# Shaping a nanobody against an eL8/eL30/eS12/Gadd45 domain

A protein surface that mixes hydrocarbon with polar groups poses a double problem: a binder must fit closely enough to displace water, yet compensate for the hydrogen bonds that water supplied. The surface here belonged to the ribosomal protein eL8/eL30/eS12/Gadd45 domain-containing protein of an Oscillospiraceae bacterium, and the binder was a 112-residue nanobody. All structures and outcomes below are computed predictions that no experiment has verified.

Target sequence: MLGLAQRAGGVAFGEGAVRDSIRGNTAKLVIVAKDAADNTKKKFGDNCSFYGIRYAELFDRYTLGKACGREFAVVLSVKNEGLAQNLITMLDTDTL

Starting nanobody: EVQLVESGGGLVQAGGSLRLSCVASGITDGLNFMAWYRQPPGNERDWVATIFLNAIVYADSVKGRFTVSRDNAKNTLYLQMNSLEPEDTATYYCWDLLNRIWGQGTLVTVSS

Here is the predicted structure of the unmutated complex.
């Protein structure tokens, strides 16, 4: 199931949905949990680099899971440009 | 048009508590992408907490003392502030990440 797609937020979660959003160039930011396995970080980091999509490691798997209404999640993508830019700005200024 | 109005600020002694409210009017996405910030006098705005869908994440300086909650029926975001310290003195703002709208702020002064 896609994550909690918000009316204006445009968030997808789960490895398949995130991969599709990367390959389809609808992802504006990909977030991988800070405590995700190294192979997961490498897989999504490399995919984002290849497609020119911003990549960040943020929150832990339980926080991402809670955001999506699940016990845990290791990856999600943000498809809304405004939300993505705001999150990127907050990350760049250490305000998250 | 989305508008955010904070209230509940005031003067409180160290160790005290306050609850701030942020009432959203207009069209929002259910308070799913919100944040609390604060601006100490003469300083830049500091991040306090972020609401990201069902998750709430806190700055280390307030973790354990501040709690965010929301009442979607009233389009209201709350910040419960406990164990207040003089360094919590600031104007507190709510921020709508999606619509990029700030509230007007509410002043909290914590006296020693």
């Amino acid at each position: 199931m896609l994550g909690l797609a918000q009316r204006a937020g445009g968030v997808a979660f789960g490895e398949g949905a995130v991969r599709d959003s990367i390959r389809g160039n609808t992802a504006k930011l990909v977030i991988v949990a800070k405590d995700a396995a190294d192979n997961t970080k490498k897989k999504f980091g490399d995919n984002c680099s290849f497609y020119g999509i911003r990549y960040a490691e943020l929150f832990d798997r339980y926080t991402l899971g809670k955001a999506c209404g699940r016990e845990f999640a290791v990856v999600l993508s943000v498809k809304n440009e405004g939300l993505a830019q705001n999150l990127i700005t907050m990350l760049d200024t250490d305000t998250l | 048009e989305v508008q955010l109005v904070e209230s509940g600020g005031g003067l409180v002694q160290a160790g005290g508590s306050l609850r701030l409210s942020c009432v959203a009017s207009g069209i929002t996405d259910g308070l799913n992408f919100m944040a609390w910030y604060r601006q100490p006098p003469g300083n830049e705005r500091d991040w306090v907490a972020t609401i990201f869908l069902n998750a709430i994440v806190y700055a280390d300086s307030v973790k354990g003392r501040f709690t965010v909650s929301r009442d979607n029926a009233k389009n209201t975001l709350y910040l419960q502030m406990n164990s207040l310290e003089p360094e919590d003195t600031a104007t507190y703002y709510c921020w709508d990440l999606l619509n990029r709208i700030w509230g007007q702020g509410t002043l909290v002064t914590v006296s020693s």

Residues are numbered sequentially along each chain, without an antibody numbering scheme. Every change was made in the binder, and each variant was built on and compared with the reference, the best design up to that point. The first reference was the starting nanobody, which could not be placed reliably on the target.

## N54S/L97G

The first variant shortened N54 in CDR2 to serine and removed the side chain of L97 in CDR3. Neither original residue had an assignable contact. The pair was predicted to disfavor complex formation. No reliable placement emerged, leaving the cause open.

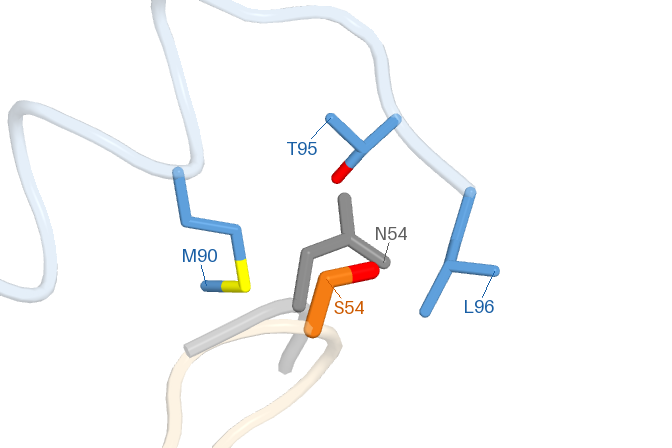
N54S near target M90, T95 and L96, with the old binder laid onto the new pose; close-ups show old side chains gray, new ones orange and target residues blue. The close-ups each come from a single predicted structure, whose polar contacts are dashed; the discussion ignores those that don't recur across predictions.

## L53V/L97Y

Two leucines without known partners were replaced, by a smaller valine in CDR2 and an aromatic tyrosine in CDR3. The modelled outcome was a loss of binding. The complex remained ill defined, and neither change could be singled out.

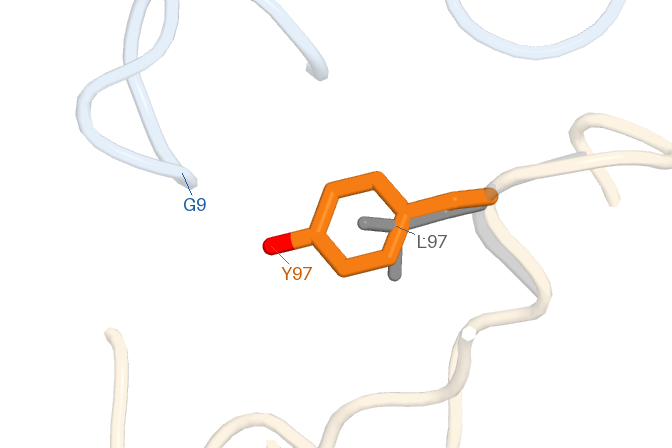
L97Y near target G9, with the old binder laid onto the new pose.

## F52W/N54S

Within the still unplaced CDR2, the ring of F52 was enlarged and N54 was shortened. In a word, the prediction was worse. Both variants containing serine at 54 had now lost, but each had carried a second change.

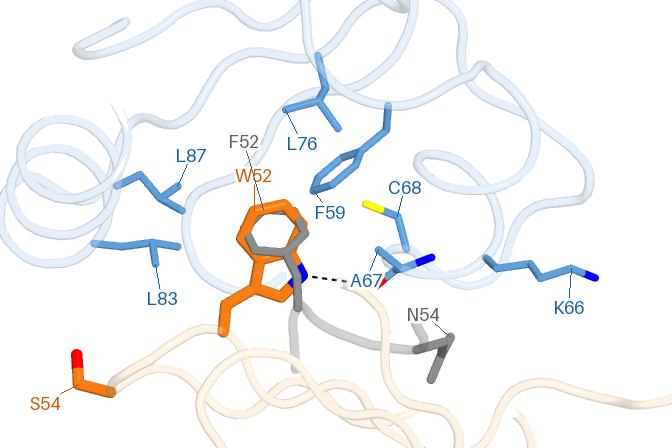
F52W/N54S with target F59, K66, A67, C68, L76, L83 and L87.

## L53I/A55G

These CDR2 residues also lacked established contacts. Isoleucine moved the branch at 53 nearer the backbone, while glycine removed the methyl group at 55. Together they weakened predicted affinity. Glycine may have loosened the loop, although there was no settled structure to support this.

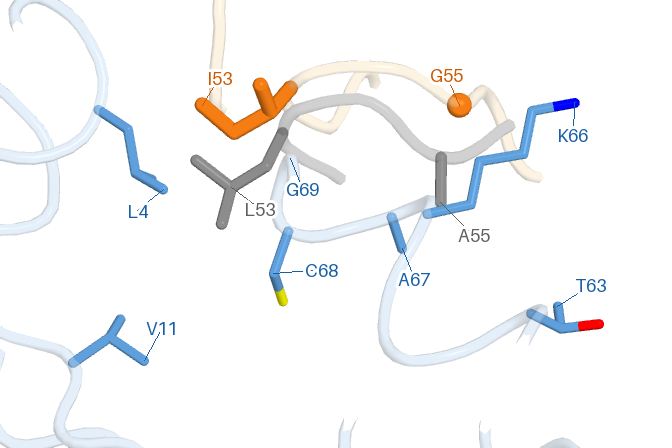
L53I/A55G with target L4, V11, T63, K66, A67, C68 and G69.

## N32F/L98N

This variant made CDR1 more hydrophobic and CDR3 more polar, at positions with no defined partners. Against the reference, it was predicted to tie on binding. Its placement stayed uncertain, and it was not kept.

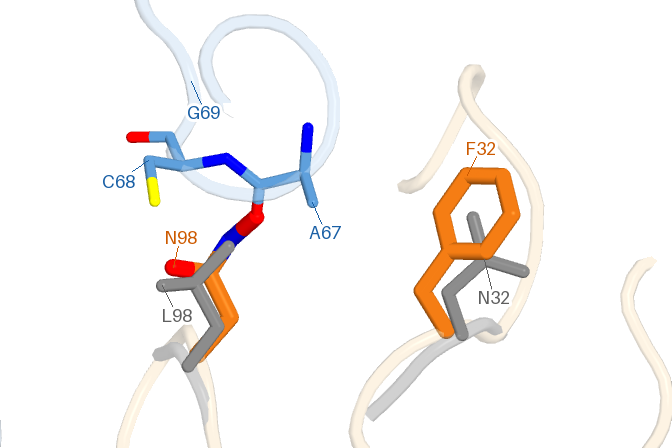
N32F/L98N near target A67, C68 and G69, with the old binder laid onto the new pose.

## F33E/L98P

A carboxylate replaced the ring of F33 in CDR1, and proline replaced L98 in CDR3. What the originals touched was unknown. Computed binding was diminished. Either the charge or the stiffer backbone could have been responsible, and no dependable pose distinguished them.

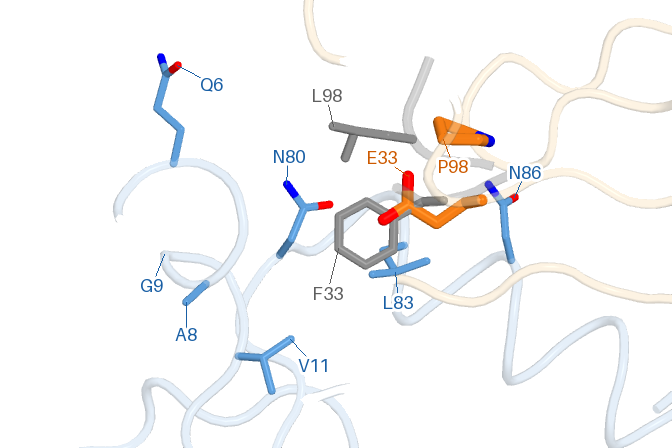
F33E/L98P with target Q6, A8, G9, V11, N80, L83 and N86.

## F52Y

A hydroxyl was added to F52 in CDR2, whose surroundings were still unresolved. This single change was predicted to disfavor complex formation. No contacts could be assigned. Since the tryptophan variant had also lost, the position may have suited a compact, wholly nonpolar ring.

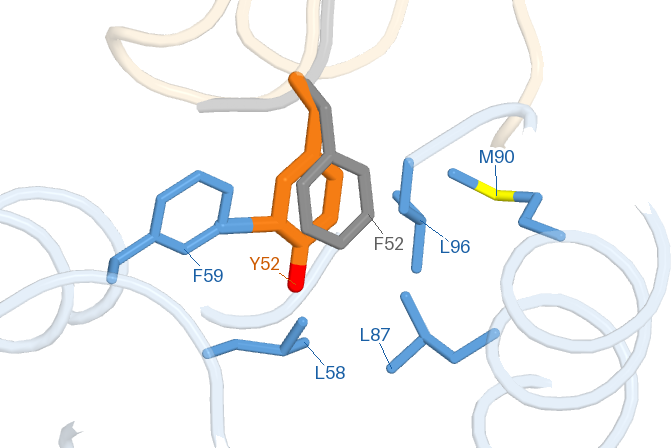
F52Y near target L58, F59, L87, M90 and L96, with the old binder laid onto the new pose.

## L53Y

L53 in CDR2, likewise without a known partner, became tyrosine. The predicted outcome was a gain in binding, and this variant became the reference.

The nanobody now took up a well-defined position. Y53 lay against target R7, V11, F13 and A67 and formed a hydrogen bond to the backbone of target A8. Its flat ring probably covered this largely nonpolar patch better than an aliphatic side chain could, while its hydroxyl offered a polar tip.

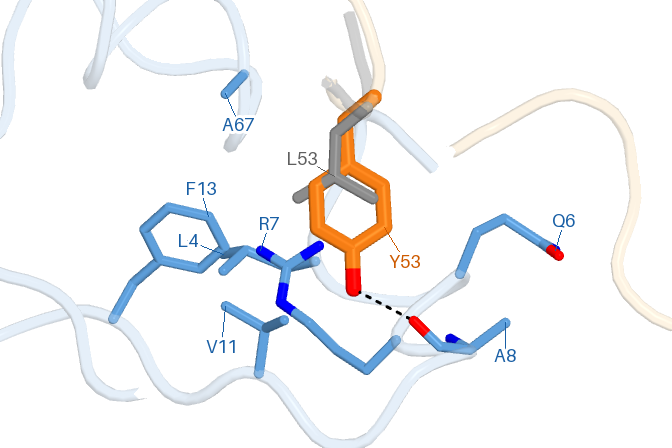
L53Y with target L4, Q6, R7, A8, V11, F13 and A67.

## N54Y/L97P

In the reference, N54 of CDR2 rested against target K66. L97 of CDR3 touched target N86 and M90, and its backbone was hydrogen-bonded to N86. They became tyrosine and proline, respectively. The prediction was much worse. The defined pose disappeared, possibly through crowding at 54, distortion at 97, or both.

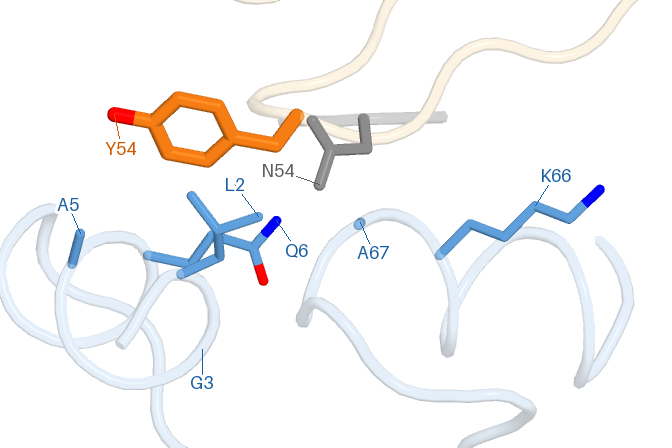
N54Y with target L2, G3, A5, Q6, K66 and A67.

## L97P

Proline alone replaced the leucine that met target N86 and M90. Predicted affinity fell sharply, and the pose was again lost, so this change sufficed to do the damage. Proline lacks an amide hydrogen, restricts the backbone and has less reach than leucine. It may therefore have disrupted both the hydrogen bond and the packing.

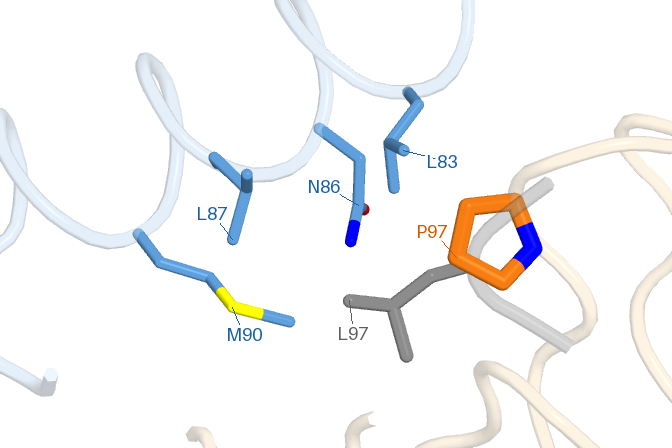
L97P with target L83, N86, L87 and M90.

## N32E/Y53W

N32 in CDR1, which only grazed target A8, became glutamate. Y53, seated against target R7, V11, F13 and A67, became tryptophan. Against the reference, the variant was expected to lose heavily on binding. It had no reliable placement. The larger indole may have fitted the patch poorly, but the new charge could also have contributed.

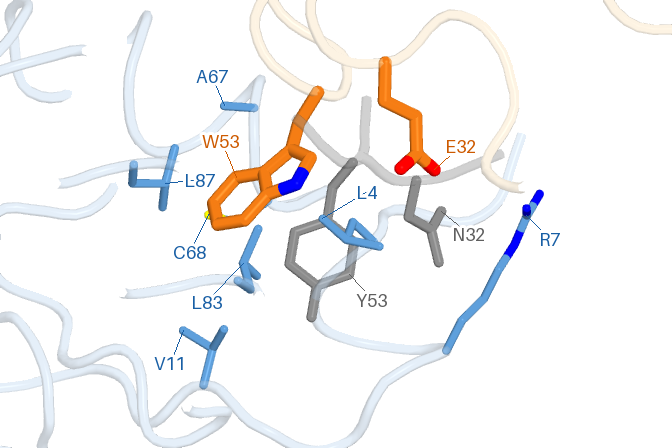
N32E/Y53W with target L4, R7, V11, A67, C68, L83 and L87.

## Y53P

Proline replaced the same tyrosine, with its ring contacts and its hydrogen bond to target A8. Modelled binding was greatly diminished, and the complex lost its definition. Proline probably could not span the patch and may also have bent CDR2. Of the residues tried here, tyrosine seemed the best match in size and shape.

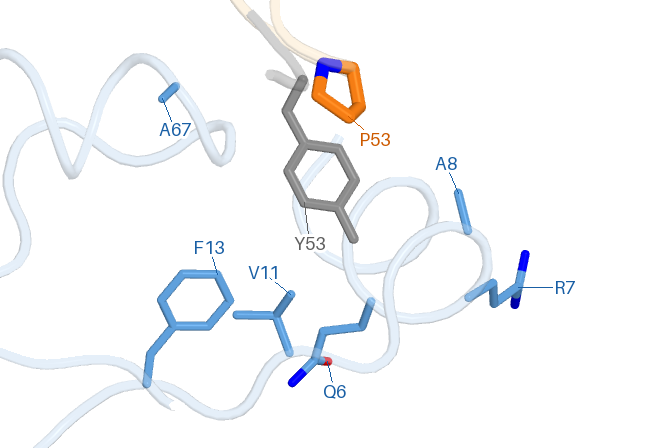
Y53P with target Q6, R7, A8, V11, F13 and A67.

## V57N/L98T

V57 in CDR2 touched target F59, whereas L98 in CDR3 merely brushed target G9, N80 and L83. Both were made polar. The pair was predicted to leave complex formation essentially unaffected, and the reference stood.

N57 lay against target L96 and hydrogen-bonded to its backbone, while T98 remained marginal. Binder T50 gained packing on target M90 and a hydrogen bond to the T95 backbone, and binder F52 reached target L87. However, binder F33 lost target A8 and G9, and binder W47 lost target L96. These gains and losses apparently balanced.

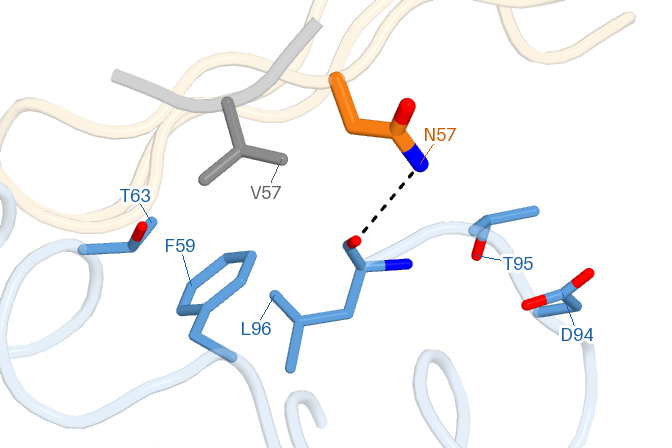
V57N with target F59, T63, D94, T95 and L96.

## V57N

Asparagine alone replaced the valine beside target F59. The computed outcome was a loss of binding, with no dependable pose. An amide was probably a poor substitute for hydrocarbon next to that ring. L98T had apparently offset the cost in the preceding variant, although its faint contacts did not explain how.

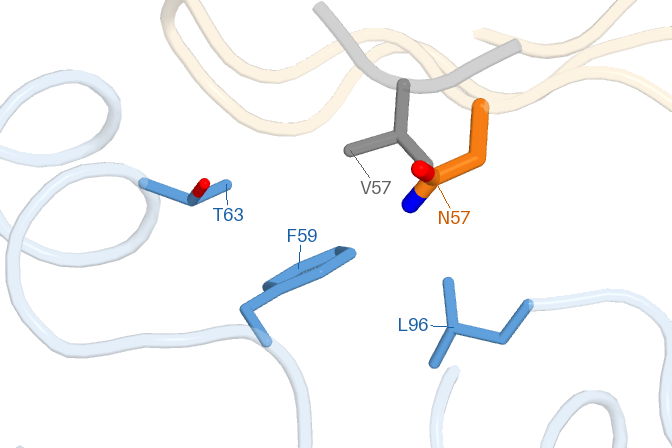
V57N with target F59, T63 and L96.

## F33L/N54Y

F33 in CDR1, which packed against target A8, G9 and L83, became leucine. N54, beside target K66, became tyrosine. The predicted result was far worse, and the binder could no longer be placed. Lost ring contacts or excess bulk at 54 might account for this, but neither change was tested alone.

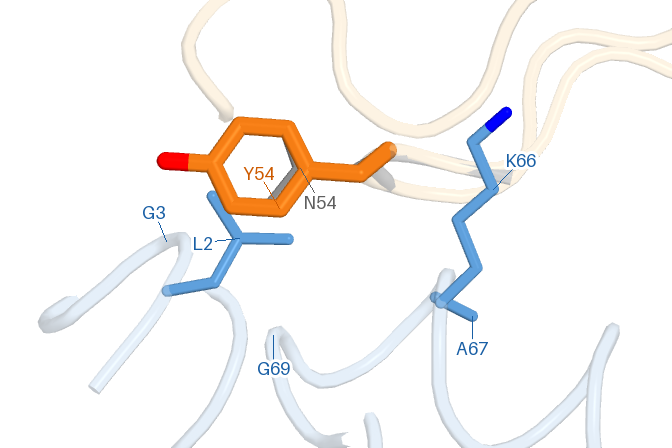
N54Y with target L2, G3, K66, A67 and G69.

## I56S/L97P

I56 in CDR2, which had no persistent target contact, became serine, while proline again replaced the leucine at target N86 and M90. The combination weakened predicted affinity and left the pose uncertain. The loss was smaller than with L97P alone, a difference the contacts did not explain.

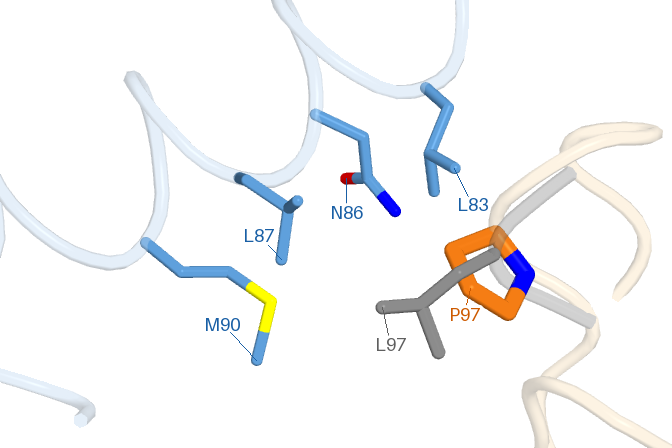
L97P with target L83, N86, L87 and M90, the variant laid onto the earlier design's pose.

## T50L/V57M

In CDR2, T50 made only glancing contact with target M90 and L96, and V57 touched target F59. Both received longer nonpolar side chains. Against the reference, the variant was predicted to win on binding by a wide margin, and both changes were kept.

L50 packed against target L87 and M90, while M57 reached target L58, F59 and L96. Binder W47 gained contact with target D94, and binder F52 with target V78 and L87. Binder F33 and Y53 lost their packing and hydrogen bond, respectively, with target A8. Fuller coverage of the hydrophobic surface probably outweighed these losses, though the credit could not be divided between the two changes.

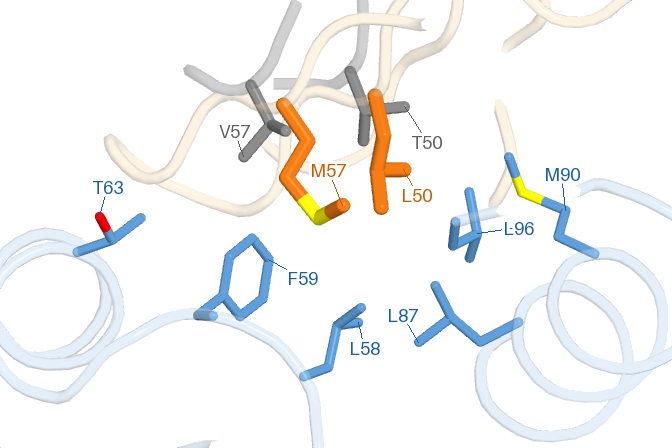
T50L/V57M with target L58, F59, T63, L87, M90 and L96.

## The resulting design

The best design overall was T50L/L53Y/V57M. It had a confidently modelled interface and was predicted to bind far better than the starting nanobody.

Final sequence: EVQLVESGGGLVQAGGSLRLSCVASGITDGLNFMAWYRQPPGNERDWVALIFYNAIMYADSVKGRFTVSRDNAKNTLYLQMNSLEPEDTATYYCWDLLNRIWGQGTLVTVSS

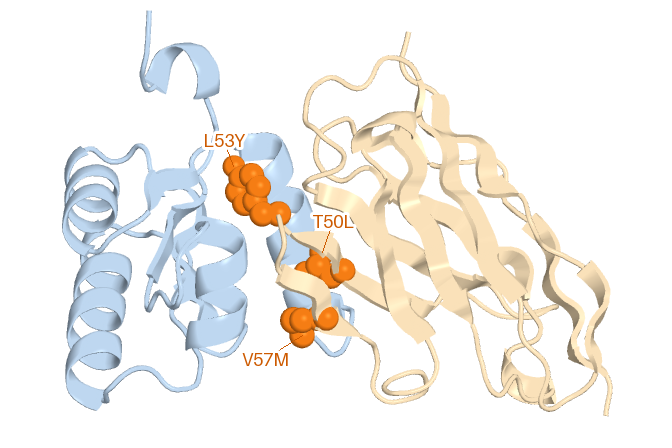
The final complex, with the target pale blue, the binder pale orange and the side chains that differ from the start as orange spheres.

## What the target wants

The predictions favored a broad hydrophobic contact led by CDR2. They called for tyrosine at 53, against target V11, F13 and A67, and phenylalanine at 52, among target F59, A67, L76, V78 and L87. Longer nonpolar side chains were preferred as a pair at 50 and 57, covering target L58, F59, L87, M90 and L96. The small binder residues N54 and A55 met target K66 and the F59/T63/A67 surface, respectively.

Outside CDR2, binder L97 packed against target L83, N86, L87 and M90, and binder F33 against L83. Framework residues Y37 and W47 both covered target M90 and D94. Hydrogen bonds ran from binder Y37 to target D94, and from binder R100 and the L97 backbone to target N86.

The predictions argued most clearly against proline at 53 or 97, and also against tyrosine at 52 and asparagine alone at 57. Tryptophan at 52 or 53, serine or tyrosine at 54, and replacements of F33 appeared only in losing combinations, so the case against them was less certain.